# Nanobody design against an Oxalobacteraceae 3'-5' exoribonuclease

Target sequence: MEEKTRMKIFIDTEYTNLHAPGLISIGLVAETGEEAYFEVEYDANECSEFVRAVVVPLLGHEPNAIVQKHSLAALLRTWLEIVRPRRQDITICFDSQTDWDLLIVALNYQVPPWVEPRNVCYEIGDLLYQDFFAREGLPEHHALYDARANAYAFRERIAPIEVIGSERD

Starting nanobody, numbered sequentially along the chain: QVQLVEYGGGSVQAGGYLRLSCVASGSISSFYSMGWYRQAPGKERELVASINSAGRAYYADSVKGRFTISRDNAKNTVYLQMNSLKPEDTAVYYCAATLTRKGEPDYWGQGTQVTVSS

Predicted structure:
């Protein structure tokens, strides 16, 4: 059986609050370099203090990214198909279950069969993540920039290497 | 269980200064970030300043240039130096700690009153 290579796409979402999250924006960054970013209409009255102070001021600076909620599923599916090389399977990498849950909702619960989730929370180091923002001069809590930071900071966990030469002599 | 305790609140004349301290019961290096929120009577609580574990700070526009957030990991303490205080800075100030990269606070202090008289 031949093992097929899966292309990783790193995502991040911004949402109104932790208790009943409403999607505000989503960023997607393929490990091959392609990016997508969408902002949707949200209920400002549902935003937490943190979201109002940090997330909201970063919105609206990319007019072409602002889309209607009813269009989002088609836009996401089209982008996933465009970046999918040679009919490869896709792994969606996220560091919070909420990001994946909101993507499922955004796709109207119709996830392509060639897409699978992977929680990479423990494969993204906070120091590398913070280093990305320092190096790029970008603010945290923008869904595209956070997805870029996820891609930058992700390191595949490697099984411990046993010392083969322990009896080398 | 993390506990956060604020110190340094009080009354001061407009143009004065105060320094708030927030002492954590555990190591603050285990948090992604710590910050200060404030709530004036009849208003919603708002973020004032935050600082992540790498020392990068955020400030609300209303306090930028007047307030400075800093941290001392050895003392498990975060400070808010408040200069050029205005009557509109009058509020209860809350310390908050955030465990994850998402930025929403997981722990809150009890608050300390700051009153700025004209």

All structures and outcomes here are computed predictions, not measurements.

## CDR3 and CDR1

The first variant changes R to L at position 101 in the binder's CDR3. The arginine forms salt bridges with target D95 and D126, hydrogen bonds to the backbone of C121 and I124, and packs against D95, I124 and Y129. For this variant, binding probably deteriorates sharply. No reliable pose emerges, plausibly because leucine offers neither charge nor side-chain hydrogen bonds to this acidic patch.

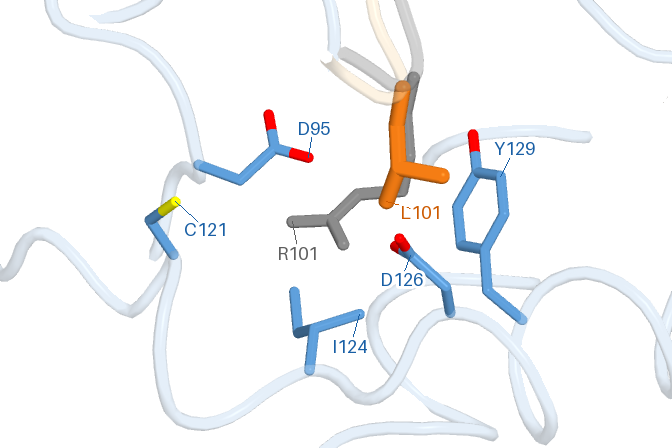
R to L at position 101, overlaid on the earlier pose near target D95, I124 and D126, with the old side chain gray, the new one orange and target residues blue. The close-ups each come from a single predicted structure, whose polar contacts are dashed; a bond that most other predictions lack is treated as absent in the text.

Two substitutions come together: S to R at position 30 and T to S at position 98. Neither original residue contacts the target consistently. The predicted interaction benefits, and both enter the working design. The new residues make no steady contacts either, but binder Y32 and N52 gain hydrogen bonds to target Q130 as S53 loses its own. The effect may be indirect and cannot be assigned to either substitution.

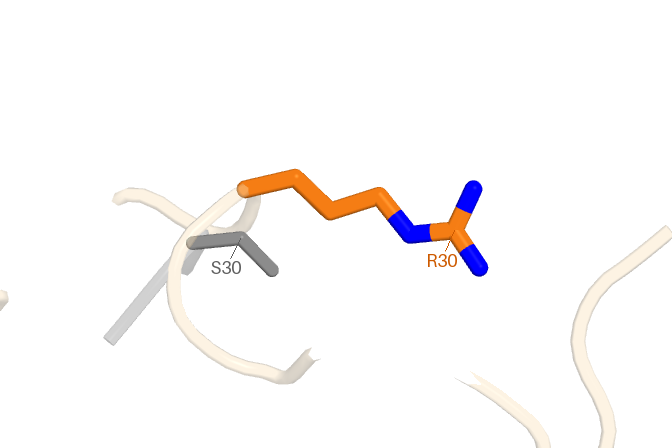
S to R at position 30, with no target residue close enough to draw.

The next substitution is R to I at position 101, where arginine still bridges target D95 and D126. Carrying it, the binder is predicted to bind far worse than the working design. The complex has no dependable pose, suggesting that a branched hydrocarbon cannot replace these polar contacts.

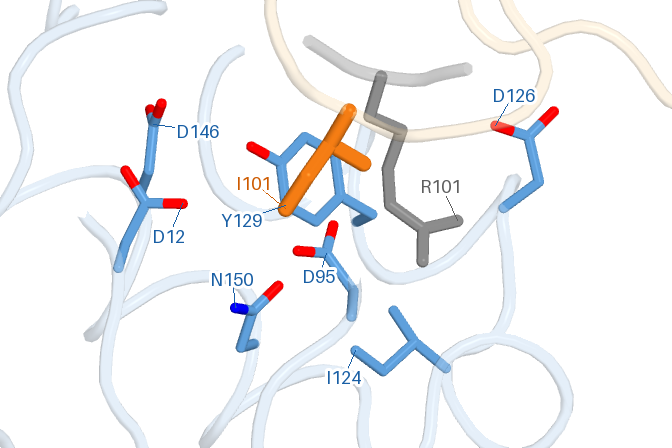
R to I at position 101, near target D95, I124, D126 and Y129.

P to A at position 105 replaces a residue that only grazes target L18. This should make binding no different, and the working design keeps proline. Alanine finds no steady partner, so the ring probably contributes little here.

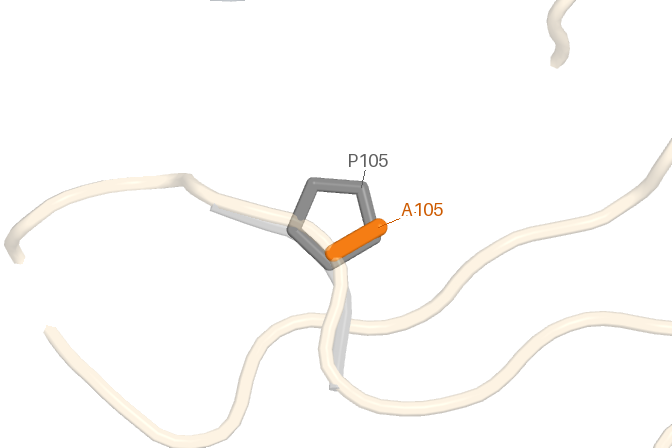
P to A at position 105, with no target residue within drawing range.

## The three loops around target Q130 and F50

One variant combines R to L at position 56 with K to N at position 102. Binder R56 rests against target F133, while K102 forms salt bridges with target D12 and D99, hydrogen bonds to the T13 backbone and packs against Y15. Binding probably deteriorates. Leucine has no stable contact, and asparagine only brushes target Y15, L18, F50 and H141. The lost salt bridges are a plausible cause, although the two effects cannot be separated.

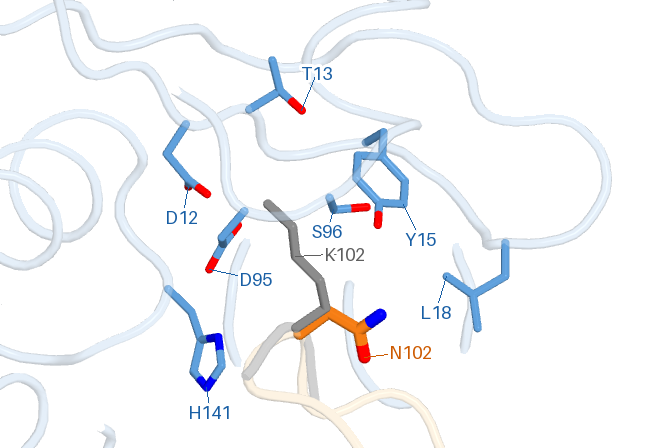
K to N at position 102, near target D12, T13, Y15 and H141.

Y to H at position 32 is paired with E to K at position 104. The tyrosine lies against target D126 and E140 and hydrogen bonds to Q130 and E140. The glutamate packs against target L18 and F50 and hydrogen bonds to S48. The predicted interaction suffers greatly, and no trustworthy pose is found. Histidine may be too short, or lysine may be a poor partner for target S48.

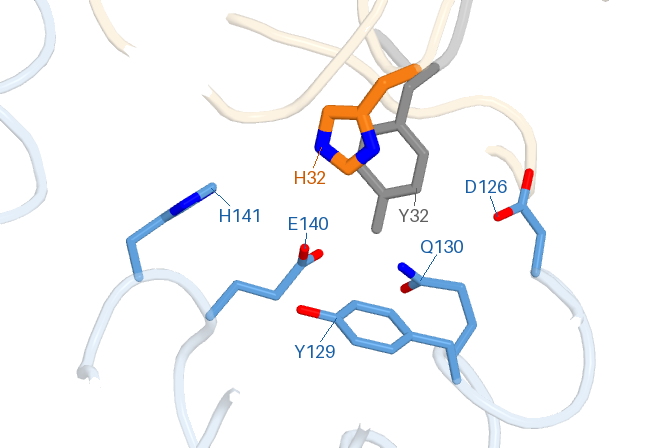
Y to H at position 32, overlaid on the earlier pose near target D126, Q130 and E140.

R to Y at position 56 alters the CDR2 residue that rests on target F133. With it, the binder is expected to bind far worse than the working design. Tyrosine packs against target Q130 and A134 instead, and binder Y32 and N52 lose their hydrogen bonds to Q130. The ring may crowd this polar cluster, and it also removes a positive charge near target E140.

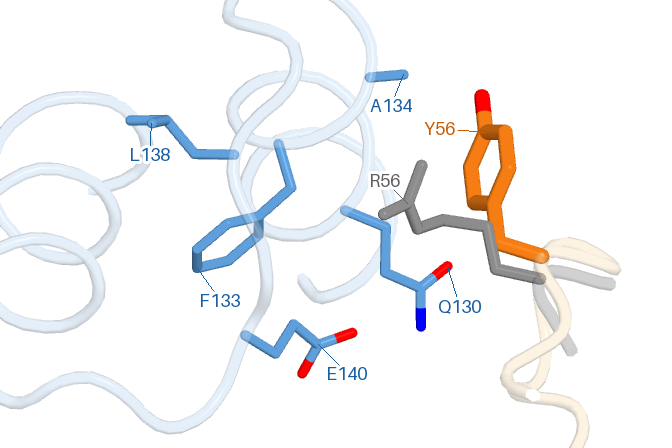
R to Y at position 56, near target Q130, F133, A134 and E140.

The following variant has Y to H at position 58 and G to V at position 103. The tyrosine packs against target V54, and the glycine lightly contacts F50 and H141. Adding the pair should make binding much weaker. With no credible pose the cause is uncertain, though valine may not fit where glycine lies so close to the target.

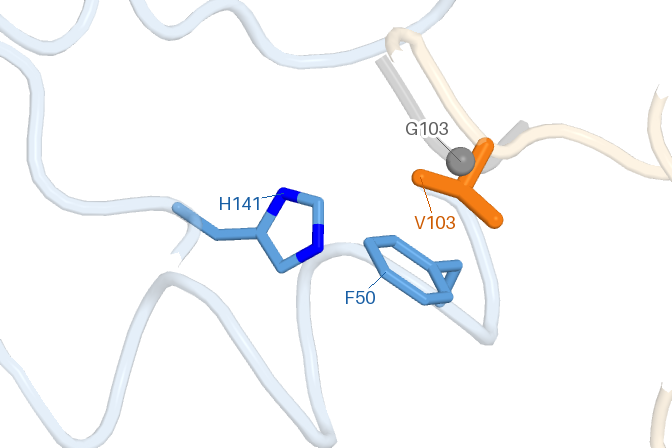
G to V at position 103, beside target F50 and H141.

Y to D at position 32 replaces the CDR1 tyrosine that hydrogen bonds to target Q130 and E140. Binding probably deteriorates markedly. Aspartate holds no steady contact, and binder R101 stops packing against target I124. A short, negative side chain is likely both unable to reach and repelled by target D126 and E140.

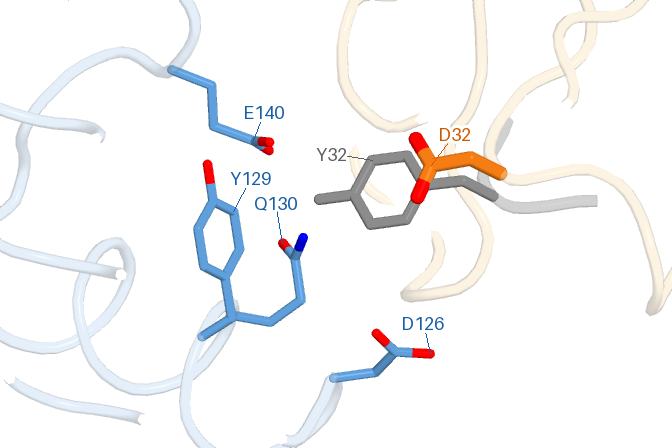
Y to D at position 32, near target D126, Y129, Q130 and E140.

## The binder's basic residues and their neighbors

R to M at position 101 replaces the arginine that pairs with target D95 and D126 and lies along I124 and Y129. The modelled interaction suffers heavily. Methionine preserves the packing against I124 and Y129 but none of the polar contacts, which suggests that packing alone is insufficient.

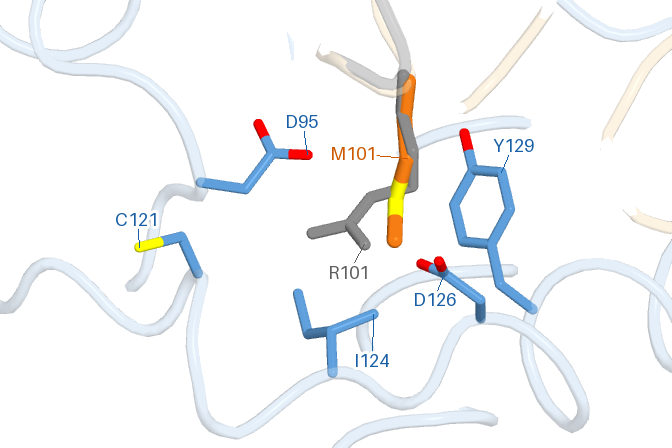
R to M at position 101, among target D95, I124, D126 and Y129.

R to K at position 56 again changes the residue touching target F133. Carrying lysine, the binder is predicted to bind like the working design, which retains arginine. Lysine has no consistent partner, so the F133 contact appears dispensable. Set beside the tyrosine result, this suggests that a flexible, positive side chain suits the position.

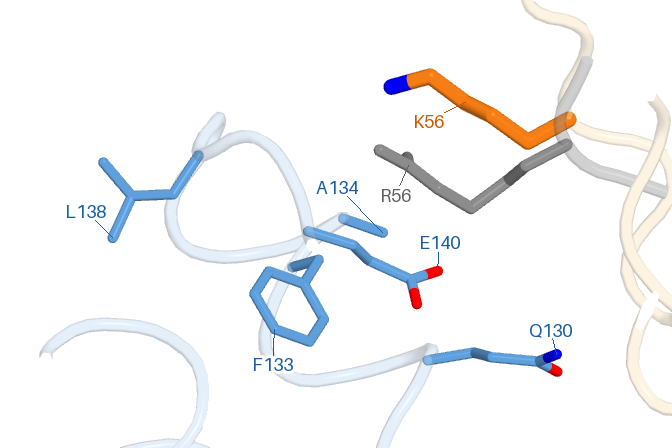
R to K at position 56, near target Q130, F133 and E140.

K to F at position 102 replaces the lysine that bridges target D12 and D99. This substitution should make binding far weaker. Phenylalanine packs against target D95 and S96, giving up both salt bridges and the hydrogen bond to the T13 backbone. The acidic site seems to need a positive charge, consistent with the earlier asparagine variant.

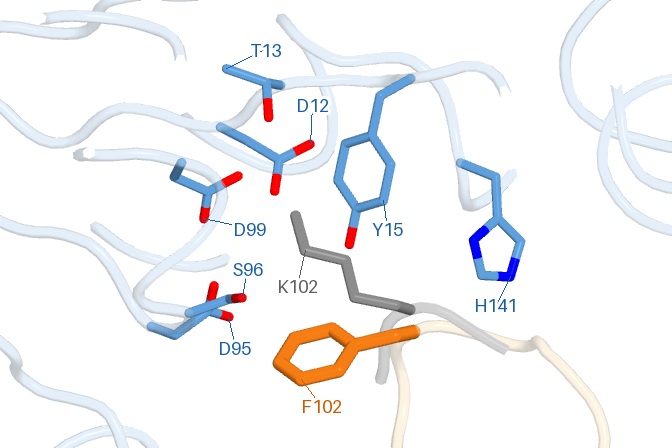
K to F at position 102, near target D12, D95, S96 and D99.

R to T at position 101 exchanges the partner of target D95 and D126 for a small polar residue. Binding probably deteriorates. Threonine touches only target Y129 and is presumably too short to reach the carboxylates. The contacts do not explain why the predicted loss is milder than with methionine.

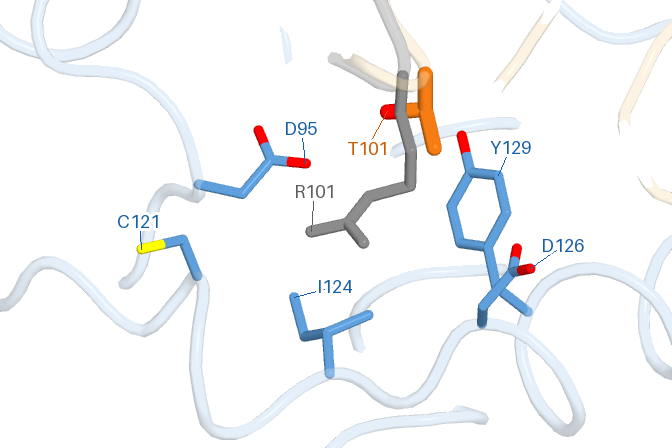
R to T at position 101, near target D95, D126 and Y129.

Y to R at position 58 accompanies G to Q at position 103. The original residues pack against target V54 and skim F50 and H141, respectively. The computed interaction suffers severely. Arginine hydrogen bonds to the target E140 backbone, glutamine makes no lasting contact, and framework residues Y37 and L47 lose their packing against target E49 and A53. Either substitution could be unsettling the fit against this helix.

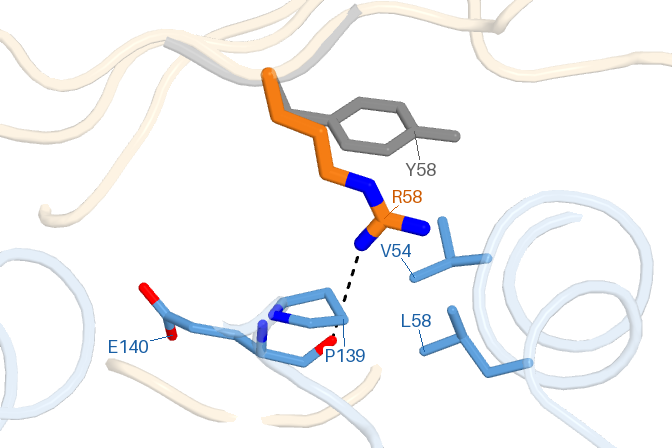
Y to R at position 58, with the old binder overlaid on the new pose, near target V54, P139 and E140.

## CDR3 and CDR2 along the target's D126 helix

L to S at position 99 changes a CDR3 residue with no steady target contact. Carrying it, the binder is predicted to bind better than the working design, and serine is kept. Serine has no consistent contact either, but binder S53 gains a hydrogen bond to target D126, R56 a salt bridge with E140, and K102 a backbone hydrogen bond to H141. Binder R101 loses its salt bridge with target D126 while keeping the one with D95. The smaller residue may let the loops settle differently.

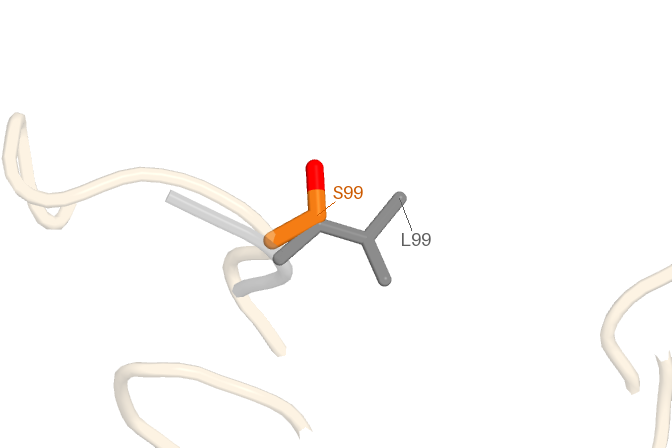
L to S at position 99, with no target residue near enough to show.

R to H at position 101 is combined with G to Y at position 103. The arginine now pairs with target D95, hydrogen bonds to the I124 backbone and packs against I124 and Y129, while the glycine just reaches F50 and H141. The pair should make binding much weaker. Histidine hydrogen bonds to target D95 and D126, and tyrosine packs against L18, F50 and V51. However, the pose shifts, and the salt bridge between binder E44 and target R52 is lost, as is framework packing against E49. The new contacts apparently cannot offset the displacement and the missing arginine.

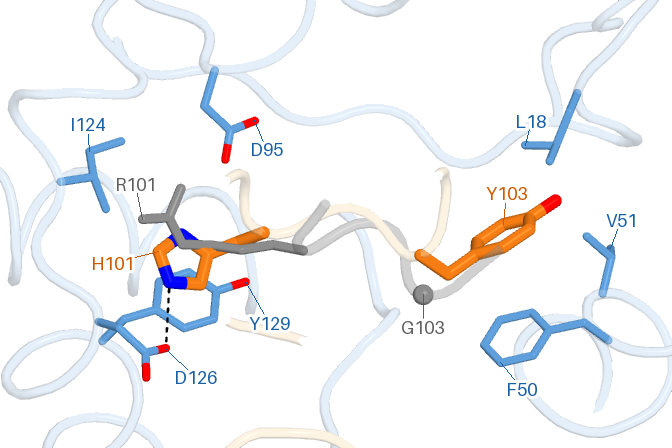
R to H at position 101 and G to Y at position 103, near target L18, F50, V51, D95 and D126.

A to G at position 54 removes a methyl group from a CDR2 residue that packs against target Q130. Binding probably improves, and glycine joins the working design. It scarcely contacts Q130, but binder S53 gains a hydrogen bond to that residue, R56 packs against target F133, and Y58 hydrogen bonds to the target A53 backbone. Extra room or flexibility may help CDR2 seat itself.

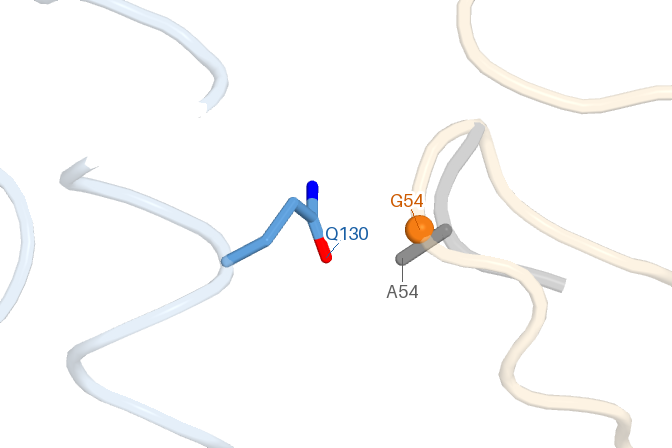
A to G at position 54, beside target Q130.

R to V at position 101 replaces the arginine held by target D95 and the I124 backbone. The predicted interaction suffers greatly. Valine packs only against target Y129. Binder K102 gains a salt bridge with target D95 but loses its packing against Y15, so it seems unable to cover for the arginine.

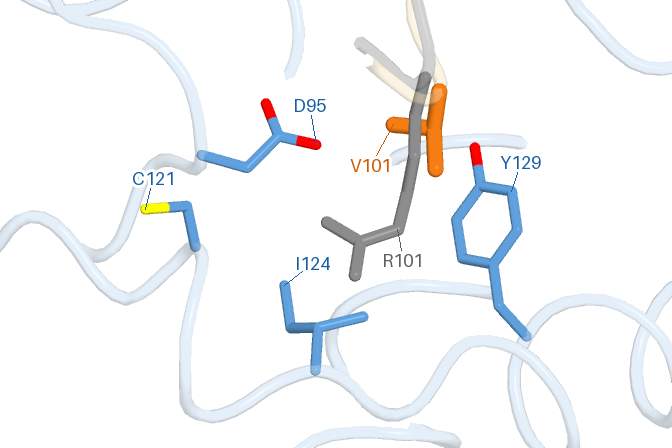
R to V at position 101, near target D95, I124 and Y129.

## What the target wants from a binder

The best design carries S to R at position 30, A to G at position 54, T to S at position 98 and L to S at position 99. It has a confidently modelled interface and is predicted to bind far better than the starting nanobody.

Final sequence: QVQLVEYGGGSVQAGGYLRLSCVASGSISRFYSMGWYRQAPGKERELVASINSGGRAYYADSVKGRFTISRDNAKNTVYLQMNSLKPEDTAVYYCAASSTRKGEPDYWGQGTQVTVSS

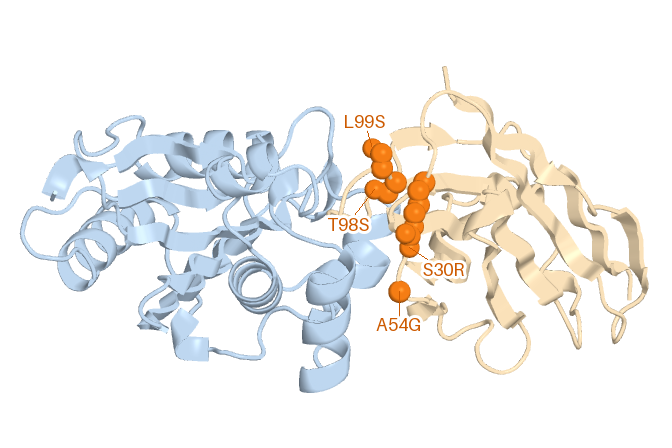
The final complex, with the target pale blue, the binder pale orange and side chains that differ from the start as orange spheres.

The predictions favor two long, positive side chains in CDR3: R101 for target D95 and the I124 backbone, and K102 for target D12 and D99. They also favor tyrosine at position 32, which joins binder N52 and S53 in a hydrogen-bond network with target D126, Q130 and E140. Position 56 accepts arginine or lysine.

On the other flank, binder Y37, E44, R45, L47 and Y58 meet the target helix from E49 to V54, and E104 contacts target L18, S48 and F50. Binder Y58, G103 and E104 seem worth keeping, although each is changed only alongside another substitution.

The predictions argue against replacing R101 or K102 with uncharged residues, or placing aspartate at position 32 or tyrosine at position 56. The computed gains come from positions with little or no direct contact, notably smaller residues at 54 and 99, which may help their neighbors form polar bonds with the target.